Mutating an antibody Fv against a Calditrichota Hpt domain

An asparagine on one of the target's helices sits where the starting antibody's CDR-H2 and CDR-H3 loops meet, and it forms hydrogen bonds with both. The target is an Hpt domain-containing protein from a Calditrichota bacterium, possibly just one domain of it. Every structure and outcome here is computed, and none has been checked by experiment.

Target sequence: MGEVLNREELMARVDNDLELLGELIELYREDAPELLEQVRKAIEEHHGPNLKHYAHTLKGAVGNFCAQRAYELAYKLEKAGAENDFSTAAQDYQALVEELQRVEQALDGLASECAAGSSV

Starting Fv: VH: QVQLQQSGPELVKPGASVKISCKASGYSFALYALNWVKQRPGQGLEWIGRIVIFRDKINYSEKFKGKATLTADKSSSTAYMHLSSLTSVDSAVYFCARQHDLNMPSDYLDYWGQGTSVTVSS VL: DILLTQSPAILSVSPGERVSLSCRASQSIGGALHWYQQRTNGSPRPLIKYAAIRLSGIPSRFSGSGSGTDFTLNINSVESEDIADYFCQQTYSVPTTFGAGTKLELK

Structure prediction before any mutation:
């Protein structure tokens, strides 16, 4: 079974700093809903520049957590925006939404670990 | 309170170098990108480059490659810009500024330092 | 590089007037255009992000509009504290670039 997040790689990336990881999760959760909504709007409007812009940003956000499948789906949407090619965008967006739900579940587990380790 | 406190004014001779500091407080330094921007009277604002602290990734404007070097020290929450081989065109106010979204190649700059004046005298 | 052309360079107004400042991009930048205020001897302060979204703490008399290449910052009733330089910034393409600014003065 492939991981939604590569936990080993993620912990190495943050140098096992649970406080930093917890803050990264908080930033993601503050920003991700708006980013996803902007991606949806850009697809609905066939707005290539906005789709490229917001999908790129979402790609980076999930990439910080080593979430490889979410990263790949966001990258596909970024390319769709850059090429102004919406032929698979609705399908790719749906797959991304489903994968991001799995990412959120994984982040719940990590957030619990960060809260247990955090002095704040 | 997010604050970016820059080092004080510099008066230097042509050919010298300077190192400007930008100390961050009130937020998690590692989770943001810091940008450097040059302002000359009548020239407007020019982007110099940025450092993405979390990934230790640095991007330079082509105009400033070889002129500016960006570094950061996570333990002191301080970013630095080194400017080399100074000439009169380098006389300016230099700002550090926090990029809102660390994941974008560029984004709006939500907090700015007070600026550091560099004057290159003949 | 994407050129941002701001006009007018200087705008003289009386308090209470409605003003519009223009920023035009040399190519489409979607909505990736931001507005800043800089008072004399001060640092830039963001006002509007992504063409039209007012930042927290910015008075409601400020508004932005536009998409693509033509963008406008509006101040619907100028106050004395609004005397400043106003800059636009694009973040669509690296390098990010700024307009030369519009200086707003009282007449």
């Amino acid at each position: 079974m492939g991981e939604v997040l590569n936990r080993e790689e993620l912990m190495a990336r943050v140098d096992n700093d649970l406080e930093l990881l917890g803050e990264l999760i908080e930033l993601y959760r503050e920003d991700a809903p708006e980013l996803l909504e902007q991606v949806r709007k850009a697809i609905e409007e066939h707005h290539g520049p906005n789709l490229k812009h917001y999908a790129h940003t979402l790609k980076g956000a999930v990439g910080n957590f080593c979430a490889q499948r979410a990263y790949e789906l966001a990258y596909k949407l970024e390319k769709a925006g850059a090429e102004n090619d919406f032929s698979t965008a609705a399908q790719d967006y749906q797959a991304l939404v489903e994968e991001l739900q799995r990412v959120e579940q994984a982040l719940d587990g990590l957030a619990s670990e960060c809260a247990a380790g955090s002095s704040v | 309170q997010v604050q970016l406190q820059q080092s004080g004014p510099e008066l230097v001779k042509p050919g010298a170098s300077v190192k400007i500091s930008c100390k961050a407080s009130g937020y998690s330094f590692a989770l943001y990108a810091l940008n450097w921007v040059k302002q000359r009277p009548g020239q407007g604002l020019e982007w110099i480059g940025r450092i993405v602290i979390f990934r230790d990734k640095i991007n330079y404007s082509e105009k400033f490659k070889g002129k500016a070097t960006l570094t950061a020290d996570k333990s002191s929450s301080t970013a630095y810009m080194h400017l080399s081989s100074l000439t009169s065109v380098d006389s300016a106010v230099y700002f550090c500024a926090r990029q809102h979204d660390l994941n974008m190649p560029s984004d709006y700059l939500d907090y700015w330092g007070q600026g550091t004046s560099v004057t290159v005298s003949s | 590089d994407i050129l941002l052309t701001q006009s007018p360079a200087i705008l003289s107004v009386s308090p209470g007037e409605r003003v519009s400042l223009s920023c035009r991009a040399s190519q489409s930048i979607g909505g990736a255009l931001h507005w800043y205020q800089q008072r004399t001897n001060g640092s830039p302060r963001p006002l509007i992000k992504y063409a039209a979204i007012r930042l927290s703490g910015i008075p409601s008399r400020f508004s932005g509009s536009g998409s693509g290449t033509d963008f406008t910052l509006n101040i619907n009733s100028v106050e004395s504290e609004d005397i400043a330089d106003y800059f636009c910034q694009q973040t669509y393409s690296v390098p990010t670039t700024f307009g030369a600014g519009t200086k707003l003065e009282l007449k």

Numbering runs sequentially along each chain. Antibody residues are marked VH or VL, and all others belong to the target. The asparagine is Asn64, and the mostly helical site also includes Leu20 and Leu24, the acidic Asp17 and Glu23, the small Gly60 and Ala61, and His53 and His56. Each variant is made from and compared with the reference, the best design so far, which at first is the starting Fv.

Variant 1. VH Asn103Arg is paired with VL Tyr92Phe. The asparagine, in CDR-H3, lies against target Gly60 and Ala61 and hydrogen-bonds to Asn64, while the tyrosine, in CDR-L3, rests on Pro49. The predicted effect is strongly negative. No reliable binding arrangement emerges. Arginine may be too long for a spot so close to the target helix, but the lost tyrosine hydroxyl could also contribute.

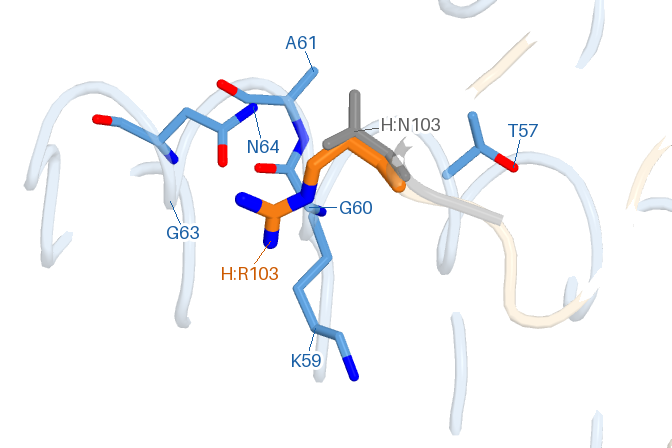
VH Asn103Arg, overlaid on the reference pose near target Gly60, Ala61 and Asn64, with the old side chain gray, the new one orange and target residues blue. Here and below, any dashes link polar atoms that lie close in one sampled model; the description keeps to bonds found in a majority of the models.

Variant 2. VH Leu31His changes a CDR-H1 residue that nestles against target Leu20, Glu23 and Leu24. Predicted affinity falls sharply. The antibody can no longer be placed with confidence, probably because a polar ring is a poor partner for the target's leucines.

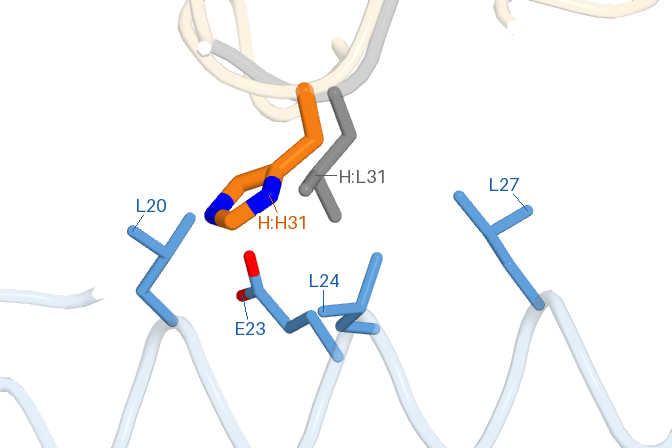
VH Leu31His, overlaid on the reference pose beside target Leu20, Glu23 and Leu24.

Variant 3. VH Leu31Thr puts a smaller residue in place of the same leucine, with its contacts to target Leu20, Glu23 and Leu24. This is predicted to be severely damaging. Again the pose is uncertain. Threonine is short and partly polar, so together with histidine it suggests that this patch needs a nonpolar side chain with some reach.

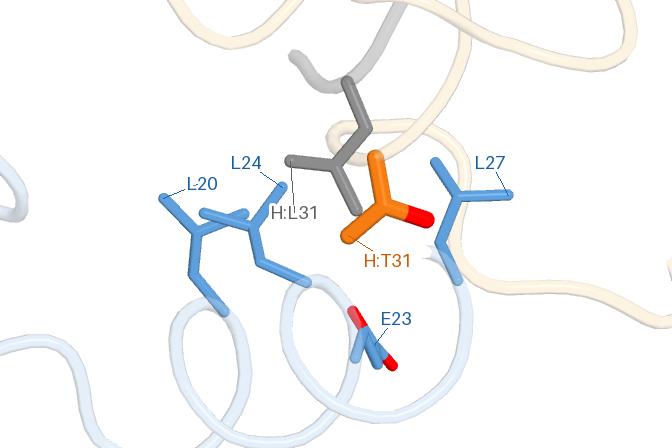
VH Leu31Thr with target Leu20, Glu23, Leu24 and Leu27.

Variant 4. VH Asn103Ser shortens the side chain that covers target Gly60 and Ala61 and bonds to Asn64. The mutation is computed to be highly unfavorable. It yields no trustworthy pose, and here position 103 alone is responsible. Serine can hydrogen-bond, but probably cannot both cover the helix surface and reach Asn64 as the amide does.

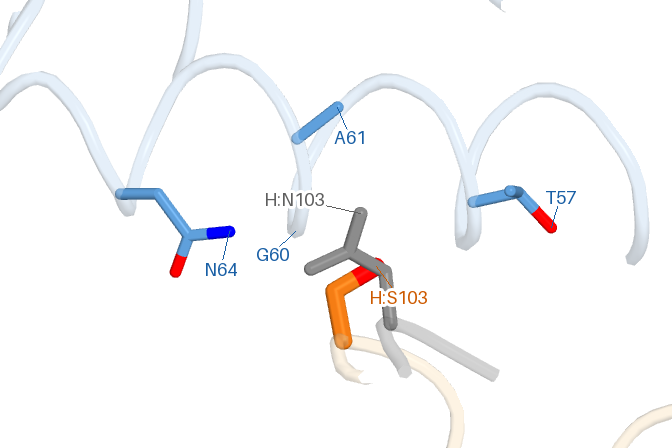
VH Asn103Ser with target Thr57, Gly60, Ala61 and Asn64.

Variant 5. VH Leu102Phe comes with VL Tyr92His. The leucine only grazes target Asn64, and the tyrosine sits on Pro49. Predicted affinity decreases. The complex is too uncertain to read contacts from. Phenylalanine might crowd CDR-H3, or histidine might cover the proline less well, and this pair cannot tell us which.

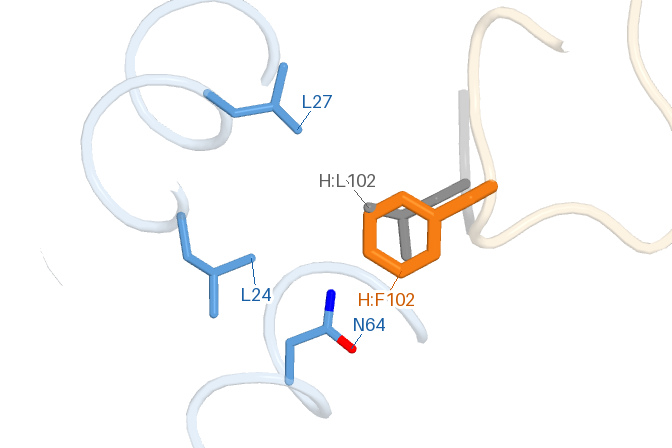
VH Leu102Phe with target Leu24, Leu27 and Asn64.

Variant 6. VH Ser28Arg replaces a CDR-H1 serine that hydrogen-bonds to target Glu23. The predicted effect is positive, and this variant becomes the reference. The arginine forms salt bridges with Asp17 and Glu23 and lies along Leu20 and Glu23. Elsewhere, the framework residue VH Lys74 gains a salt bridge with Asp15. Arginine likely suits this spot because its charged tip reaches the acids while its hydrocarbon stem covers the leucine.

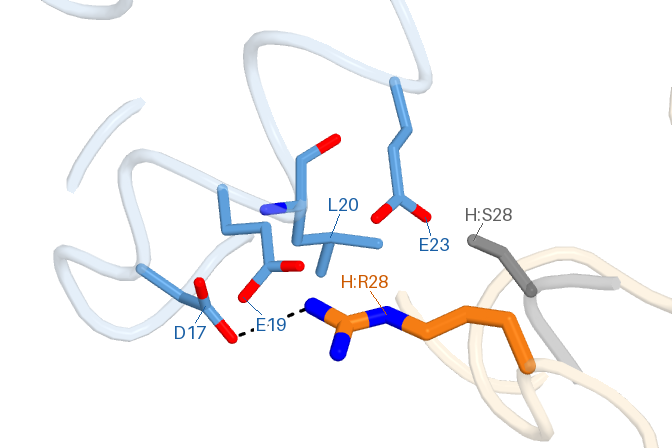
VH Ser28Arg with target Asp17, Glu19, Leu20 and Glu23.

Variant 7. VH Phe54Asn removes a CDR-H2 ring that presses against target Arg13, Leu24 and Asn64. Predicted affinity decreases steeply. No dependable pose remains. A small polar amide presumably cannot replace the nonpolar surface offered to Leu24 and the stem of Arg13.

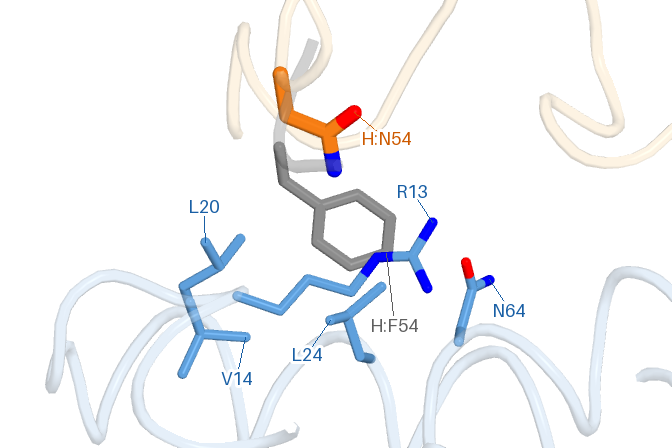
VH Phe54Asn with target Arg13, Val14, Leu20, Leu24 and Asn64.

Variant 8. VH Leu102Pro alters a residue that, in the current reference, just brushes target Leu24 and Asn64. It is predicted to be tolerated, with no clear gain, so the reference stays. The proline meets Leu27, VH Arg28 adds a salt bridge with Glu19, and VH Pro105 touches Thr57. Meanwhile VH Lys74 lets go of Asp15, VH Asn103 of Gly60 and VH Met104 of His53. The gains and losses appear to cancel.

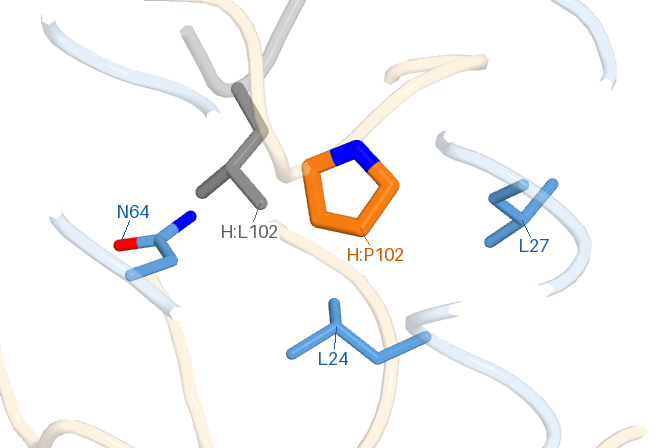
VH Leu102Pro with target Leu24, Leu27 and Asn64.

Variant 9. VH Arg28His is combined with VH Asn103Thr. The arginine pairs with target Asp17 and Glu23 and covers Leu20, while the asparagine contacts Gly60, Ala61 and Asn64. Together they are computed to be very unfavorable. The binding mode is unresolved. Histidine is shorter than arginine and mostly uncharged, and threonine may fall short as serine seems to, so either could be at fault.

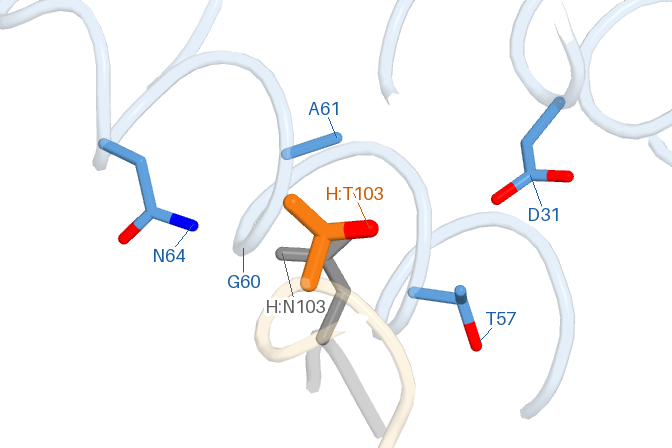
VH Asn103Thr with target Thr57, Gly60, Ala61 and Asn64.

Variant 10. VH Arg55Tyr changes a CDR-H2 residue that hydrogen-bonds to target Asn64 and leans on Arg13, despite their shared positive charge. Predicted affinity falls. Tyrosine keeps the Asn64 bond, while VH Arg28 gains a salt bridge with Glu19 and VH His100 a hydrogen bond with Asp31. However, VH Ala30 leaves Leu20 and VH Lys74 leaves Asp15. Removing the charge clash is evidently not enough, and the bulky ring may shift the neighboring loops.

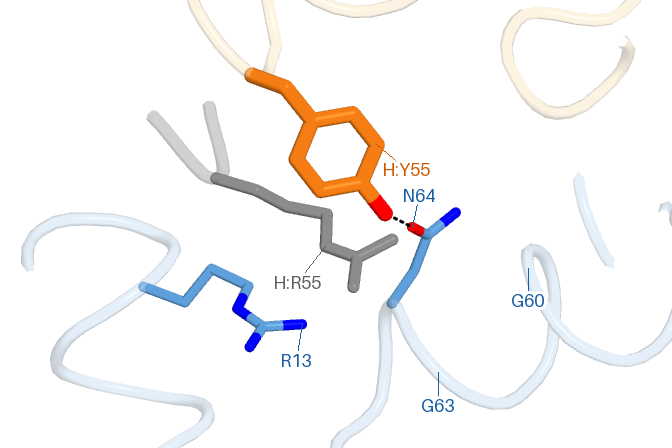
VH Arg55Tyr with target Arg13, Gly60, Gly63 and Asn64.

Variant 11. VH Arg55Asp and VH Asn103Val replace residues that both hydrogen-bond to target Asn64. The arginine also touches Arg13, and the asparagine Gly60 and Ala61. The pair is predicted to be damaging. No convincing pose is found. Aspartate might in principle attract Arg13, but valine has no polar group for Asn64, and their separate effects are unknown.

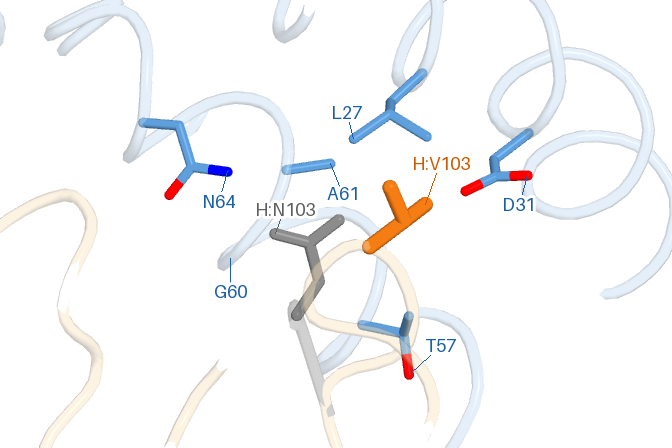
VH Asn103Val, overlaid on the reference pose near target Thr57, Gly60, Ala61 and Asn64.

Variant 12. VH Pro105Val swaps out the CDR-H3 proline that rests on target His56. Here the predicted effect is negative. Valine still touches His56, but farther off VH Ala30 loses Leu20, VH Lys74 loses Asp15, and VH Arg55 moves away from the charge of Arg13. The local contact does not explain the result. Proline restricts the backbone, so its real contribution may be the shape of the loop.

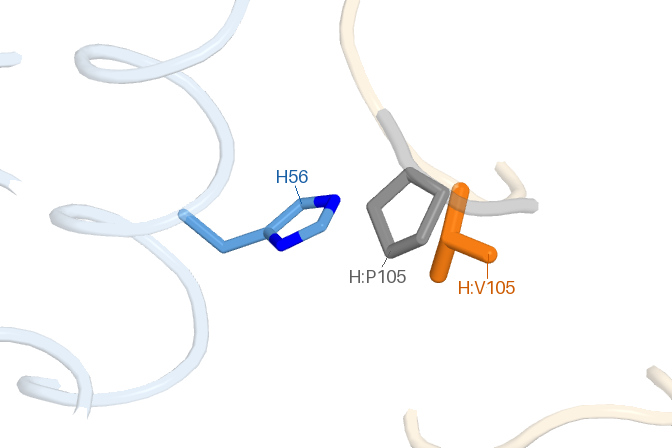
VH Pro105Val with target His56.

Variant 13. VH Phe54Leu is made alongside VL Ser93His. The phenylalanine contacts target Arg13, Leu24 and Asn64, whereas the CDR-L3 serine has no stable partner on the target. Predicted affinity rises substantially, and both mutations enter the reference. Leucine keeps the ring's partners, and the histidine makes no lasting contact. VH Arg55 escapes the charge of Arg13 and bonds to the Gly60 backbone, VH Lys74 bonds to the Arg13 backbone, and VL Tyr92 bonds to Asn50, though VH Met104 loosens from His53. A smaller but still nonpolar residue at VH 54 may let the Fv settle better, but an indirect effect of the histidine cannot be excluded.

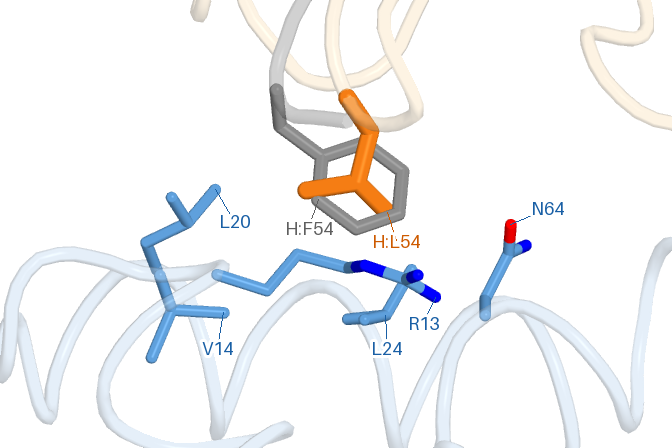
VH Phe54Leu with target Arg13, Val14, Leu20, Leu24 and Asn64.

Variant 14. VL Ala32Phe enlarges a CDR-L1 residue that makes no consistent contact with the target. The change is predicted to be advantageous and is carried into the reference. The new ring lies against target His53, which VH Pro105 now touches too. Phenylalanine probably spans a gap that alanine leaves open, giving the histidine a broad, flat partner.

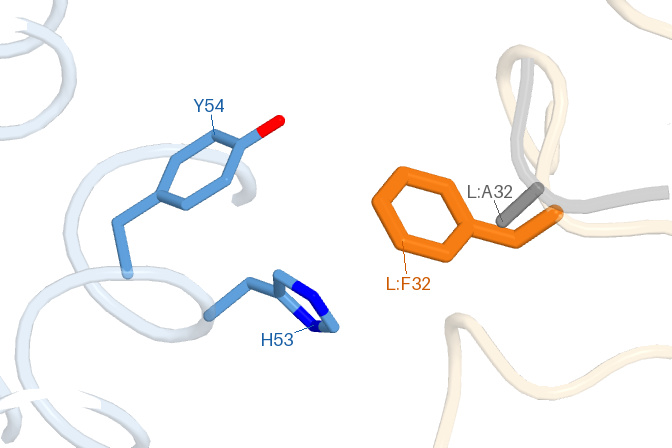
VL Ala32Phe with target His53 and Tyr54.

Variant 15. VH Arg55Asn shortens a side chain that now lies on target Gly60 and hydrogen-bonds to its backbone and to Asn64. Predicted affinity is essentially unchanged, and the reference keeps arginine. Asparagine gives up those bonds and rests on Arg13 instead. VL Phe32 gains Tyr54, while VH Pro105 loses His53. Since tyrosine keeps the Asn64 bond yet fares worse against its own reference, overall fit seems to matter more here than that bond.

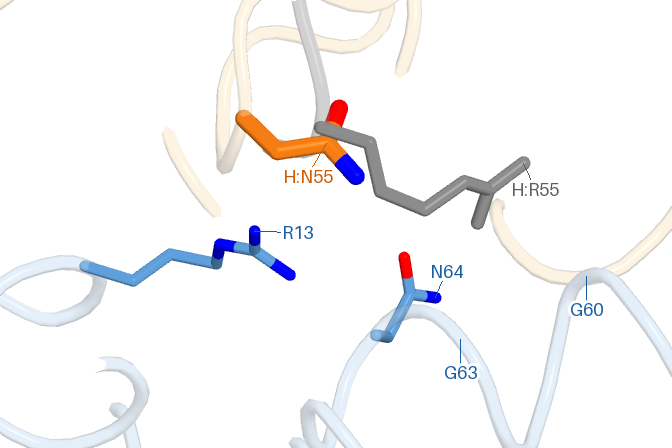
VH Arg55Asn with target Arg13, Gly60, Gly63 and Asn64.

Variant 16. VH Met104Asn changes a CDR-H3 residue that only skims target His53, His56 and Thr57. The computed effect is strongly unfavorable. Asparagine still brushes His53 and Thr57, and VH Arg55 picks up Arg13, but VH Pro105 loses His53 and VL Tyr92 loses its bond to the Asn50 backbone. Such faint direct contacts hardly account for so large a drop. Methionine may instead support the neighboring residues that face His53.

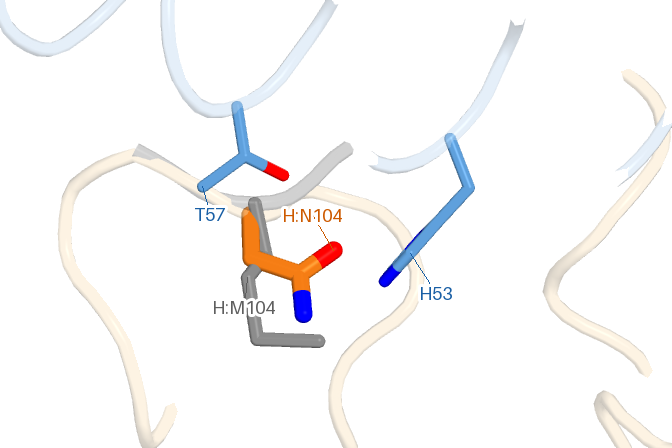
VH Met104Asn with target His53 and Thr57.

Variant 17. VL Tyr92Asp replaces a ring that now covers target Pro49 and His53 and hydrogen-bonds to both the side chain and backbone of Asn50. Predicted affinity decreases, so the reference stands. Aspartate holds no steady contact with the target, and a salt bridge from VH Lys74 to Asp15 does not compensate. The short, charged side chain likely lacks both the surface and the reach of tyrosine.

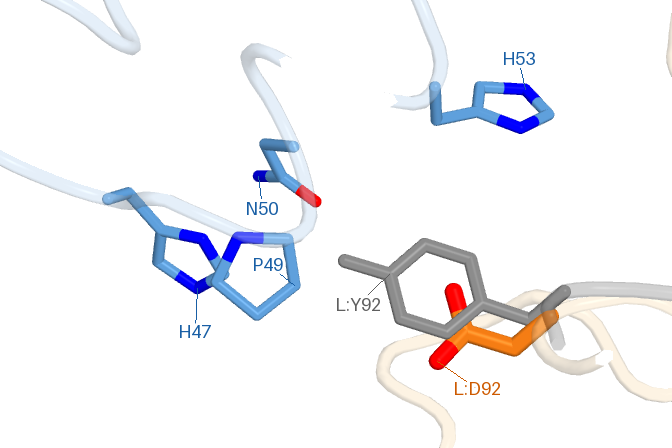
VL Tyr92Asp with target His47, Pro49, Asn50 and His53.

The best design overall is variant 14, which carries VH Ser28Arg, VH Phe54Leu, VL Ala32Phe and VL Ser93His. Its interface is modelled with confidence, and its predicted affinity is far above that of the starting Fv.

Final Fv: VH: QVQLQQSGPELVKPGASVKISCKASGYRFALYALNWVKQRPGQGLEWIGRIVILRDKINYSEKFKGKATLTADKSSSTAYMHLSSLTSVDSAVYFCARQHDLNMPSDYLDYWGQGTSVTVSS VL: DILLTQSPAILSVSPGERVSLSCRASQSIGGFLHWYQQRTNGSPRPLIKYAAIRLSGIPSRFSGSGSGTDFTLNINSVESEDIADYFCQQTYHVPTTFGAGTKLELK

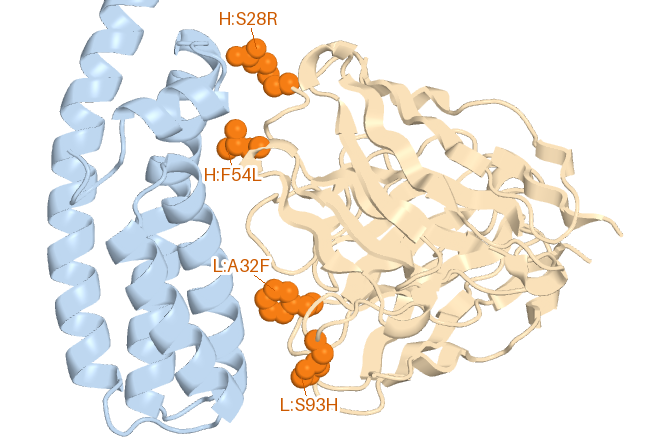
The whole final complex, with the target pale blue, the Fv pale orange and side chains that differ from the start as orange spheres.

The predictions favor nonpolar cover for target Leu20 and Leu24, supplied by leucines at VH 31 and VH 54, although the gain at 54 comes only in company with VL His93. Beside that patch, they favor a long, positive side chain at VH 28 to reach Asp17 and Glu23. Over Gly60 and Ala61, they favor asparagine at VH 103, bonded to Asn64, and every variant replacing it fares worse. Around Pro49, Asn50 and His53, they favor aromatic rings, with phenylalanine at VL 32 and tyrosine at VL 92. VH Met104 and VH Pro105 are best kept, perhaps for the shape they give CDR-H3.

There is some latitude at VH 102, which accepts proline, and at VH 55, which accepts asparagine. The predictions argue against polar replacements at VH 31, 54 and 104, a shorter side chain at VH 103, tyrosine at VH 55, valine at VH 105 and a short acid at VL 92.